# Interface mutations in a minibinder against the ribonuclease P protein component

The starting design was an 80-residue helical minibinder directed at the protein component of ribonuclease P.

Target sequence: MIRDESEWRAINRAPTTYMNQKFPKTQKLKSSKTIENLFLEAKTYSKFPIKIFFLPKENLETNLAAFAVPKRNFKSAVDRNRIKRQLREAYRLNKHILEENHGKKFVMLFLYLGKVKPQYAELEKAMVKLLKKLYDEMSQDKS

Starting binder sequence: NEEEEEEEEELEEEFEMLRDIAQEFLEIAKGSDDKEKAEVLLILALMLYRYPKQQGAPEEILEEFEEILEEMAEIIEKIQ

This is the structural model for those sequences.
């Protein structure tokens, strides 16, 4: 069941361009071209309280972002949804940092690592630092 | 050696947390009739899997992760 329209929209925009190949069944996951690319191209950055997992892709027309808050740290769905909205807002207001990059686009997952409810300013500060780091990563491949 | 055990437990808790998130993506995929959405959910779960795999997570955690990924792939094949 879809619980968050923003997750659905972010997810739905990637598949056609990125998923040219049939997804392998069981035994081929470890040896598939998709998994080999993930091990070579996927990266993880952290700026507490946010961890980002990202995969650069040349065939994407727009960046894709998903947001997660672990049930292990927050039992209340209301609290998890509020934190997800804060993360999404911080991204939405600052994603222009990435728009000046004319190279790669990314599939991104932002994970909240904190064990207490955040203040929005804390999230936005971390988000900006992570987005600037992603921007620098995009620029290094220009040579 | 207690400090090393505590750090190792914290890492394993993180790996389990990532597996739990991948499980949530599987549950979303189970409820979806949109193949493209399910495929993106699998990509996201694969990104979560890569980190514990590279960090040398216990095989039990990796196997549970891999079972989630395999079930997601089966769901994708069944969507019309």
């Amino acid at each position: 069941m879809i619980r968050d329209e923003s997750e659905w929209r972010a997810i739905n925009r990637a598949p056609t361009t990125y998923m040219n190949q049939k997804f392998p069944k069981t035994q081929k996951l470890k040896s598939s071209k998709t998994i080999e690319n993930l091990f070579l191209e996927a990266k993880t950055y952290s700026k507490f309280p946010i961890k980002i997992f990202f995969l650069p892709k040349e065939n994407l027309e727009t960046n894709l972002a998903a947001f997660a808050v672990p049930k292990r740290n927050f039992k209340s769905a209301v609290d998890r949804n509020r934190i997800k909205r804060q993360l999404r807002e911080a991204y939405r207001l600052n994603k222009h940092i990435l728009e000046e990059n004319h190279g790669k686009k990314f599939v991104m997952l932002f994970l909240y690592l904190g064990k207490v409810k955040p203040q929005y300013a804390e999230l936005e500060k971390a988000m900006v630092k992570l987005l600037k780091k992603l921007y620098d990563e995009m620029s290094q491949d220009k040579s | 050696n207690e400090e090393e055990e505590e750090e190792e437990e914290e890492l394993e808790e993180e790996f389990e947390m990532l597996r739990d998130i991948a499980q949530e993506f599987l549950e979303i995929a189970k409820g979806s009739d949109d193949k493209e959405k399910a495929e993106v959910l699998l990509i996201l779960a694969l990104m979560l899997y890569r980190y514990p795999k590279q960090q040398g997570a216990p095989e039990e955690i990796l196997e549970e992760f891999e079972e989630i990924l395999e079930e997601m792939a089966e769901i994708i094949e069944k969507i019309q």

All structures and outcomes described here were computed, and none was measured experimentally.

Binder helices 1 and 2 lay against target strands bearing Phe53, Leu55, Val107 and Leu109. Helix 1 also formed salt bridges with target Lys51 and Arg72, helix 2 reached the target helix carrying Phe39, and helix 3 touched target Lys25, Leu29 and Lys30. Each design was made from, and compared with, the baseline, meaning the best design up to that point. Mutated positions are always the binder's.

## L44E+L69F+E74A

Leu44 in helix 2 packed against target Ala66, while Leu69 and Glu74 in helix 3 grazed target Leu29 and Thr26. Predicted binding was much weaker, and no reliable pose emerged. Placing a carboxylate against a nonpolar strand surface was a plausible cause.

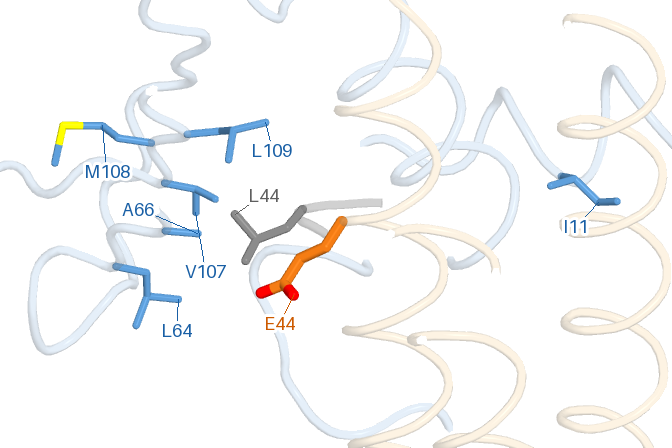
L44E near target Ala66, Val107 and Leu109, with the old side chain gray, the new one orange and target residues blue. Here and below, any dashes link polar atoms that lie close in one sampled model; the text goes by what most predictions agree on, which may be fewer bonds.

## L18H+E27M+L42F+R50E

Leu18 rested on target Phe53, Leu42 on target Phe23, and Glu27 had no stable partner. Arg50 hydrogen-bonded to the backbone of target Phe39 and Ala42. The design had much weaker predicted binding and could not be placed confidently. Glutamate cannot donate hydrogen bonds to backbone carbonyls, and histidine may have been too polar for Phe53.

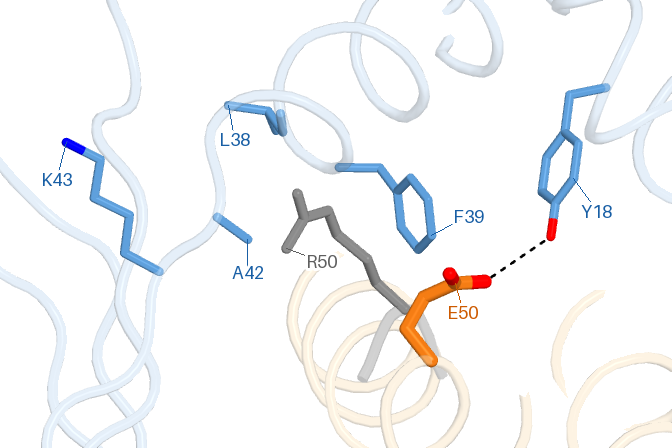
R50E beside target Leu38, Phe39 and Ala42.

## E14R+D20K+Y51F+E74R

Glu14 and Asp20 in helix 1 paired with target Lys51 and Arg72, respectively. Tyr51 lay on target Phe53, and Glu74 brushed target Thr26. Predicted binding became much weaker, with no dependable pose. The charge reversals at 14 and 20 probably turned attraction into repulsion.

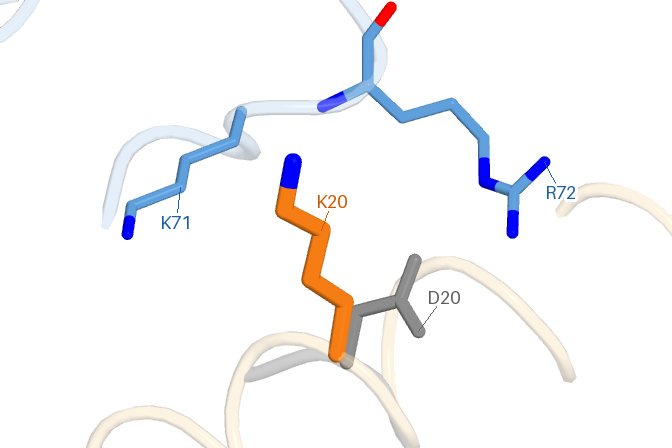
D20K near target Lys71 and Arg72, with the variant superposed on the earlier pose.

## E16R+I28E+L69I

Glu16 formed a salt bridge with target Arg72, Ile28 had no lasting contact, and Leu69 skimmed target Leu29. Binding was predicted to be stronger, and this design became the baseline. Glu28 reached target Met1, Ile69 packed against Leu29, and Arg16 only grazed Arg72. The added packing may have outweighed the lost salt bridge.

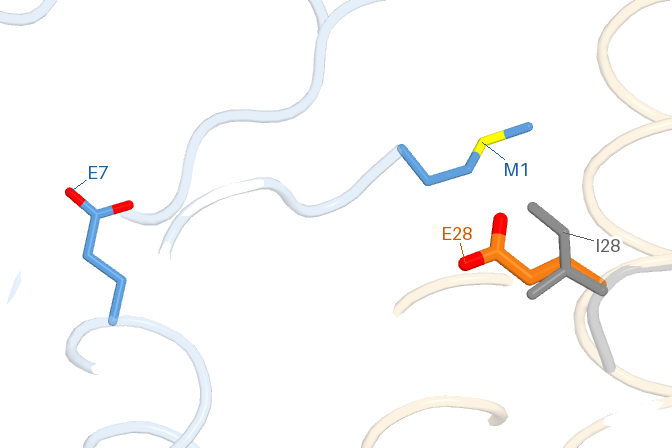
I28E near target Met1 and Glu7.

## E14Q+L18A+E70Q

Glu14 paired with target Lys51 and Leu18 covered target Phe53, whereas Glu70 now lacked a steady partner. Much weaker binding was predicted. Gln14 scarcely met Lys51, and neither Ala18 nor Gln70 held a contact. Losing a charge pair and a hydrophobic contact from helix 1 likely explained the decline.

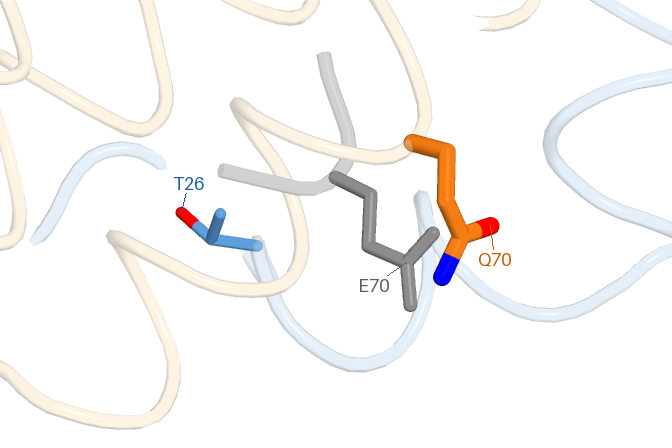
E70Q near target Thr26.

## M17R+E36K+A38Q

Met17 lay against target Pro70, Glu36 against target Asn12, and Ala38 made no stable contact. Predicted binding was weaker. Arg17 touched Pro70 and target Arg72, Lys36 only brushed target Asn12 and Thr16, and Gln38 found no partner. Extra positive charge beside Arg72 may have been unfavorable.

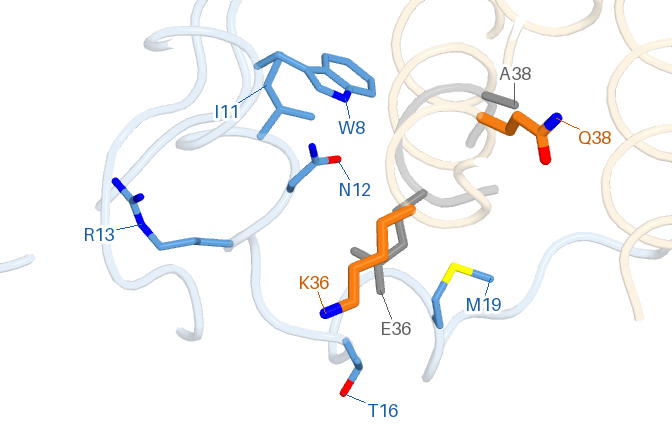
E36K+A38Q near target Trp8, Asn12 and Thr16.

## R19I+L42F+E70Y

Arg19 sat near the like-charged target Arg72, Leu42 packed against target Phe23, and Glu70 was unengaged. Predicted binding was essentially unchanged, so the baseline was kept. Ile19 made no steady contact, Phe42 met target Met19, and Tyr70 reached target Lys25. Binder Ile43 gained target Tyr18 but lost Phe23, suggesting that gains and losses canceled.

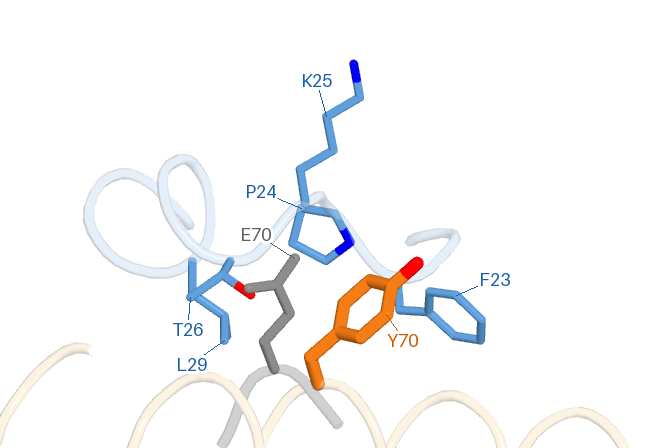
E70Y near target Lys25, Thr26 and Leu29.

## E14L+A38F+M47F

Glu14 bridged to target Lys51, Ala38 had no partner, and Met47 in helix 2 lay across target Phe53, Phe54, Leu55 and Val107. The prediction was for much weaker binding, without a credible pose. Leucine could not preserve the salt bridge, and a rigid ring may have fitted poorly where flexible methionine had sat.

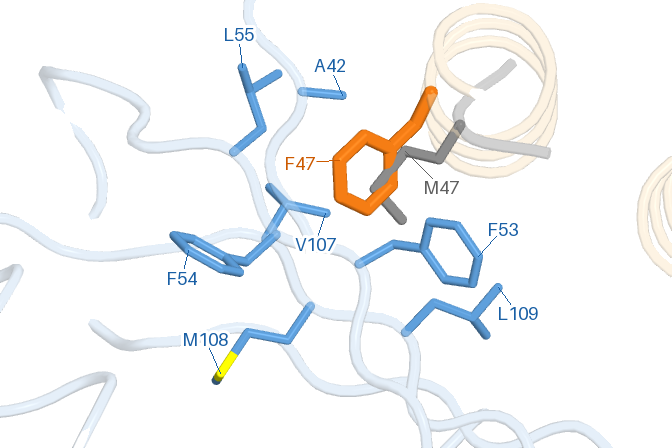
M47F near target Phe53, Leu55 and Val107.

## L46I+R50K+E70K

Leu46 touched target Leu38, Arg50 bonded to the backbone of target Phe39 and Ala42, and Glu70 remained free. Stronger binding was predicted, and these mutations were carried forward. In a shifted pose, Ile46 packed against target Ile35, Leu38 and Phe39, while Lys50 added a backbone hydrogen bond to target Leu40. Lys70 made no stable contact. The gain plausibly came from a closer fit to this target helix, whose terminal carbonyls would suit a positive hydrogen-bond donor.

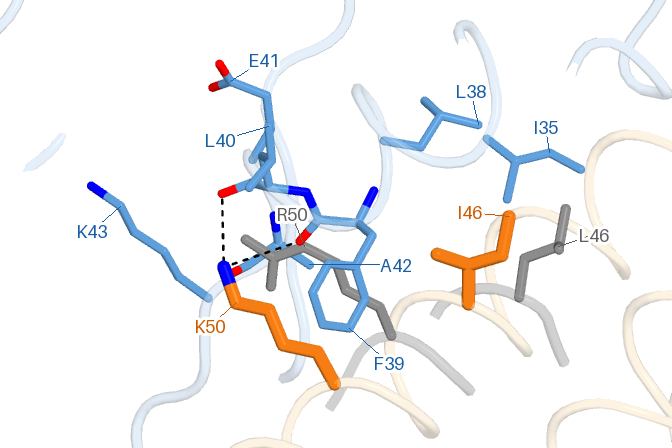
R50K+L46I beside target Ile35, Leu38, Phe39, Leu40 and Ala42.

## M17P+E24L+K50G

Met17 contacted target Pro70, Glu24 contacted target Lys71, and Lys50 bonded to the backbone of target Phe39, Leu40 and Ala42. Predicted binding proved much weaker. The pose moved: Pro17 still met Pro70, but Leu24 lost its partner and Gly50 merely grazed Phe39. The missing hydrogen bonds probably mattered, and proline and glycine may also have destabilized their helices.

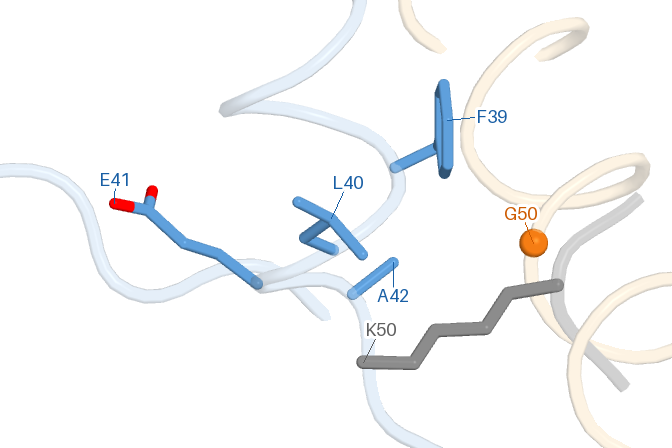
K50G beside target Phe39, Leu40 and Ala42.

## E13K+E14D+L18I+E28D

Glu13 and Glu14 paired with target Lys115 and Lys51, Leu18 sat on target Phe53, and Glu28 brushed target Asn12. The result was weaker predicted binding. Both salt bridges vanished, Ile18 barely reached Phe53, and Asp28 had no stable contact. Aspartate retained the charge at 14 but was apparently too short.

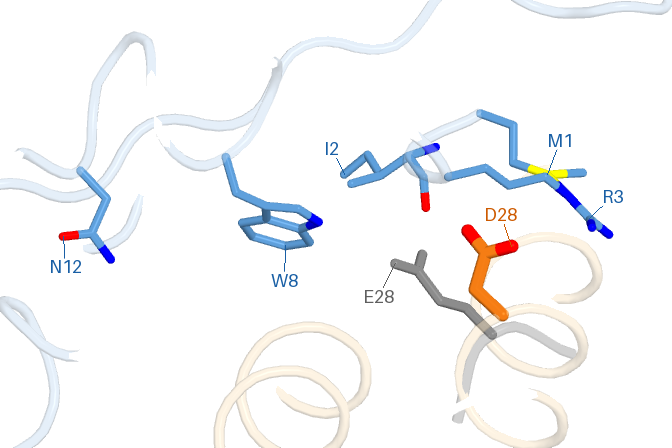
E28D near target Met1, Trp8 and Asn12.

## E13D+K35P+L44Y+L48A

Glu13 paired with target Lys115, and Lys35 touched target Thr26. Leu44 rested on target Ala66, and Leu48 on target Phe53 and Leu109. Binding was modelled as much weaker. Asp13, Pro35 and Ala48 retained little or no contact, while Tyr44 spread onto target Val107, Met108 and Leu109. That wider contact seemingly could not offset the losses, or itself reflected crowding.

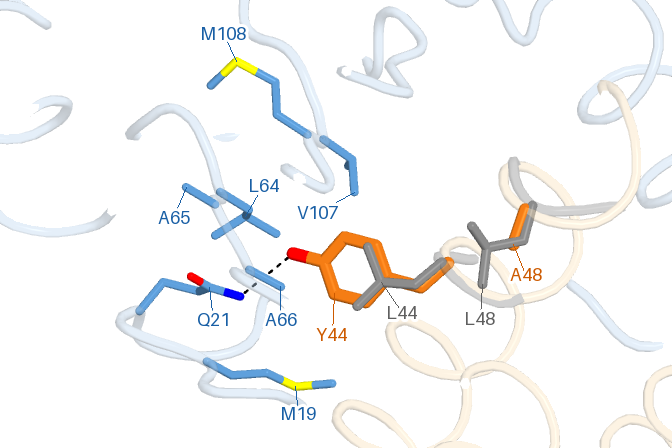
L44Y+L48A near target Ala66, Val107 and Met108.

## M17I+V40I+Y51P+E64S

Met17 touched target Pro70, and Val40 touched target Phe23 and Leu64. Tyr51 now only skimmed target Thr44, Lys51 and Phe53, and Glu64 had no partner. Predicted binding was stronger, making this the new baseline. Ile17 packed against Pro70 and target Arg72, Ile40 added target Trp8 and Tyr18, and Pro51 settled on Phe53. Ser64 stayed unengaged. Fuller nonpolar packing was the likely benefit, although no single mutation could be credited.

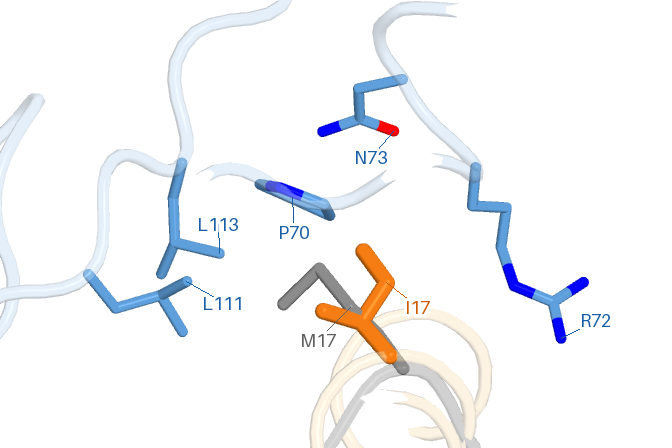
M17I near target Pro70, Arg72 and Leu113.

## M47A+K53Y+F65M

Met47 spanned target Ala42, Phe53, Phe54, Leu55 and Val107. Lys53 lay on target Phe39, and Phe65 had no steady contact. Predicted binding stayed about level, and the baseline stood. The pose shifted, leaving Ala47 in marginal contact and Met65 free. Tyr53 hydrogen-bonded to the backbone of target Arg13 and Ala14 and packed against target Pro15, Tyr18 and Phe39, perhaps compensating for the lost methionine.

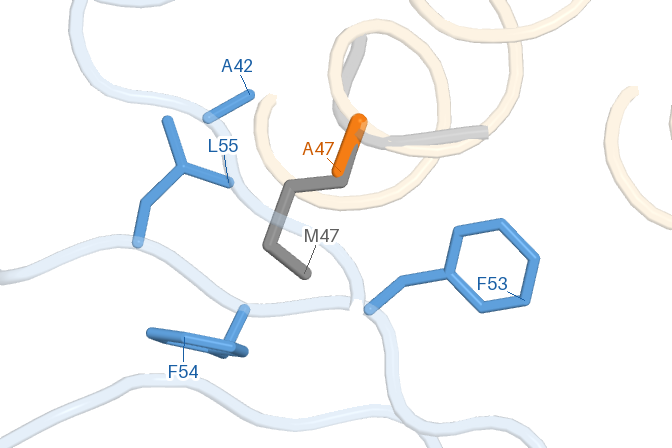
M47A near target Ala42, Phe53 and Leu55, with the old binder superposed on the new pose.

## D34W+I46V+L48I+K50M

Asp34, in a loop, had no partner. Ile46 contacted target Ile35, Leu38 and Phe39, Leu48 contacted target Phe53 and Leu109, and Lys50 bonded to the target backbone. Weaker binding was predicted. In an altered pose, Trp34 grazed target Arg9, Val46 lost Leu38, and Ile48 kept its partners. Met50 packed against target Glu36 and Phe39, but this probably could not replace lysine's hydrogen bonds.

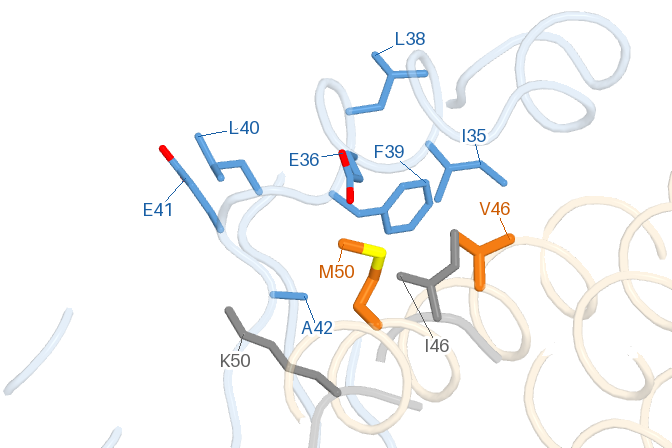
K50M+I46V near target Ile35, Glu36, Leu38 and Phe39.

## E14V+I17N+I43V+M47Q

Glu14 paired with target Lys51, and Ile17 lay on target Pro70 and Arg72. Ile43 and Met47 covered the hydrophobic patch around target Leu55 and Val107. Predicted binding was much weaker, and no trustworthy pose was found. Removing the salt bridge while making packing residues smaller or more polar likely undermined both helices' contacts.

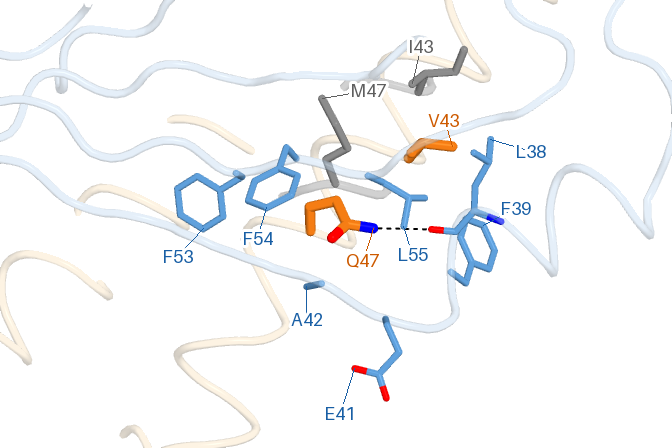
M47Q+I43V near target Phe39, Phe53 and Leu55.

## The final design and what the target favors

The best design combined E16R+I28E+L69I, L46I+R50K+E70K and M17I+V40I+Y51P+E64S. Its interface was modelled with confidence, and its predicted binding was much stronger than that of the starting design.

Final binder sequence: NEEEEEEEEELEEEFRILRDIAQEFLEEAKGSDDKEKAEILLILAIMLYKPPKQQGAPEEILESFEEIIKEMAEIIEKIQ

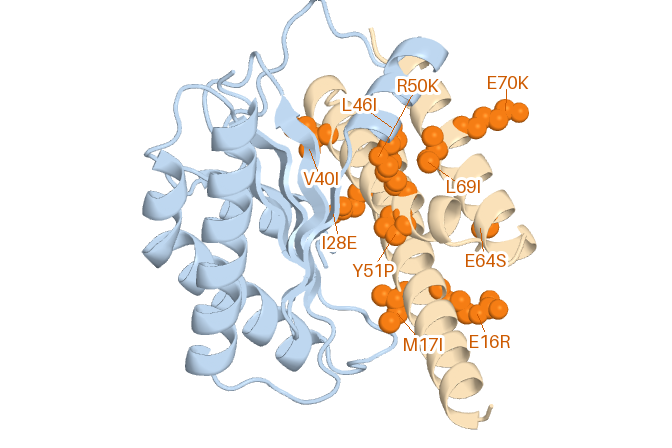
The final complex, with the target pale blue, the binder pale orange and side chains that differ from the start shown as orange spheres.

Because mutations came in groups, preferences at single positions remain inferences. The predictions favored an aliphatic binder face: Leu18 and Leu48 on target Phe53, Ile43 and Met47 over target Leu55 and Val107, Ile40 and Leu44 by target Trp8, Ile46 against the target Phe39 helix, and Ile17 on target Pro70. Alanine at 47 was tolerated in a design that also carried Tyr53.

Around this face, the predictions favored a positive hydrogen-bond donor at binder position 50, with lysine in the best design, and acidic side chains at 14 and 20 facing target Lys51 and Arg72. Every design that replaced Glu14 or Leu18 had weaker predicted binding. The models also argued against removing the donor at 50, putting polar or aromatic residues at 44 or 47, shortening Leu48, and adding positive charge at 17 or 20 beside target Arg72.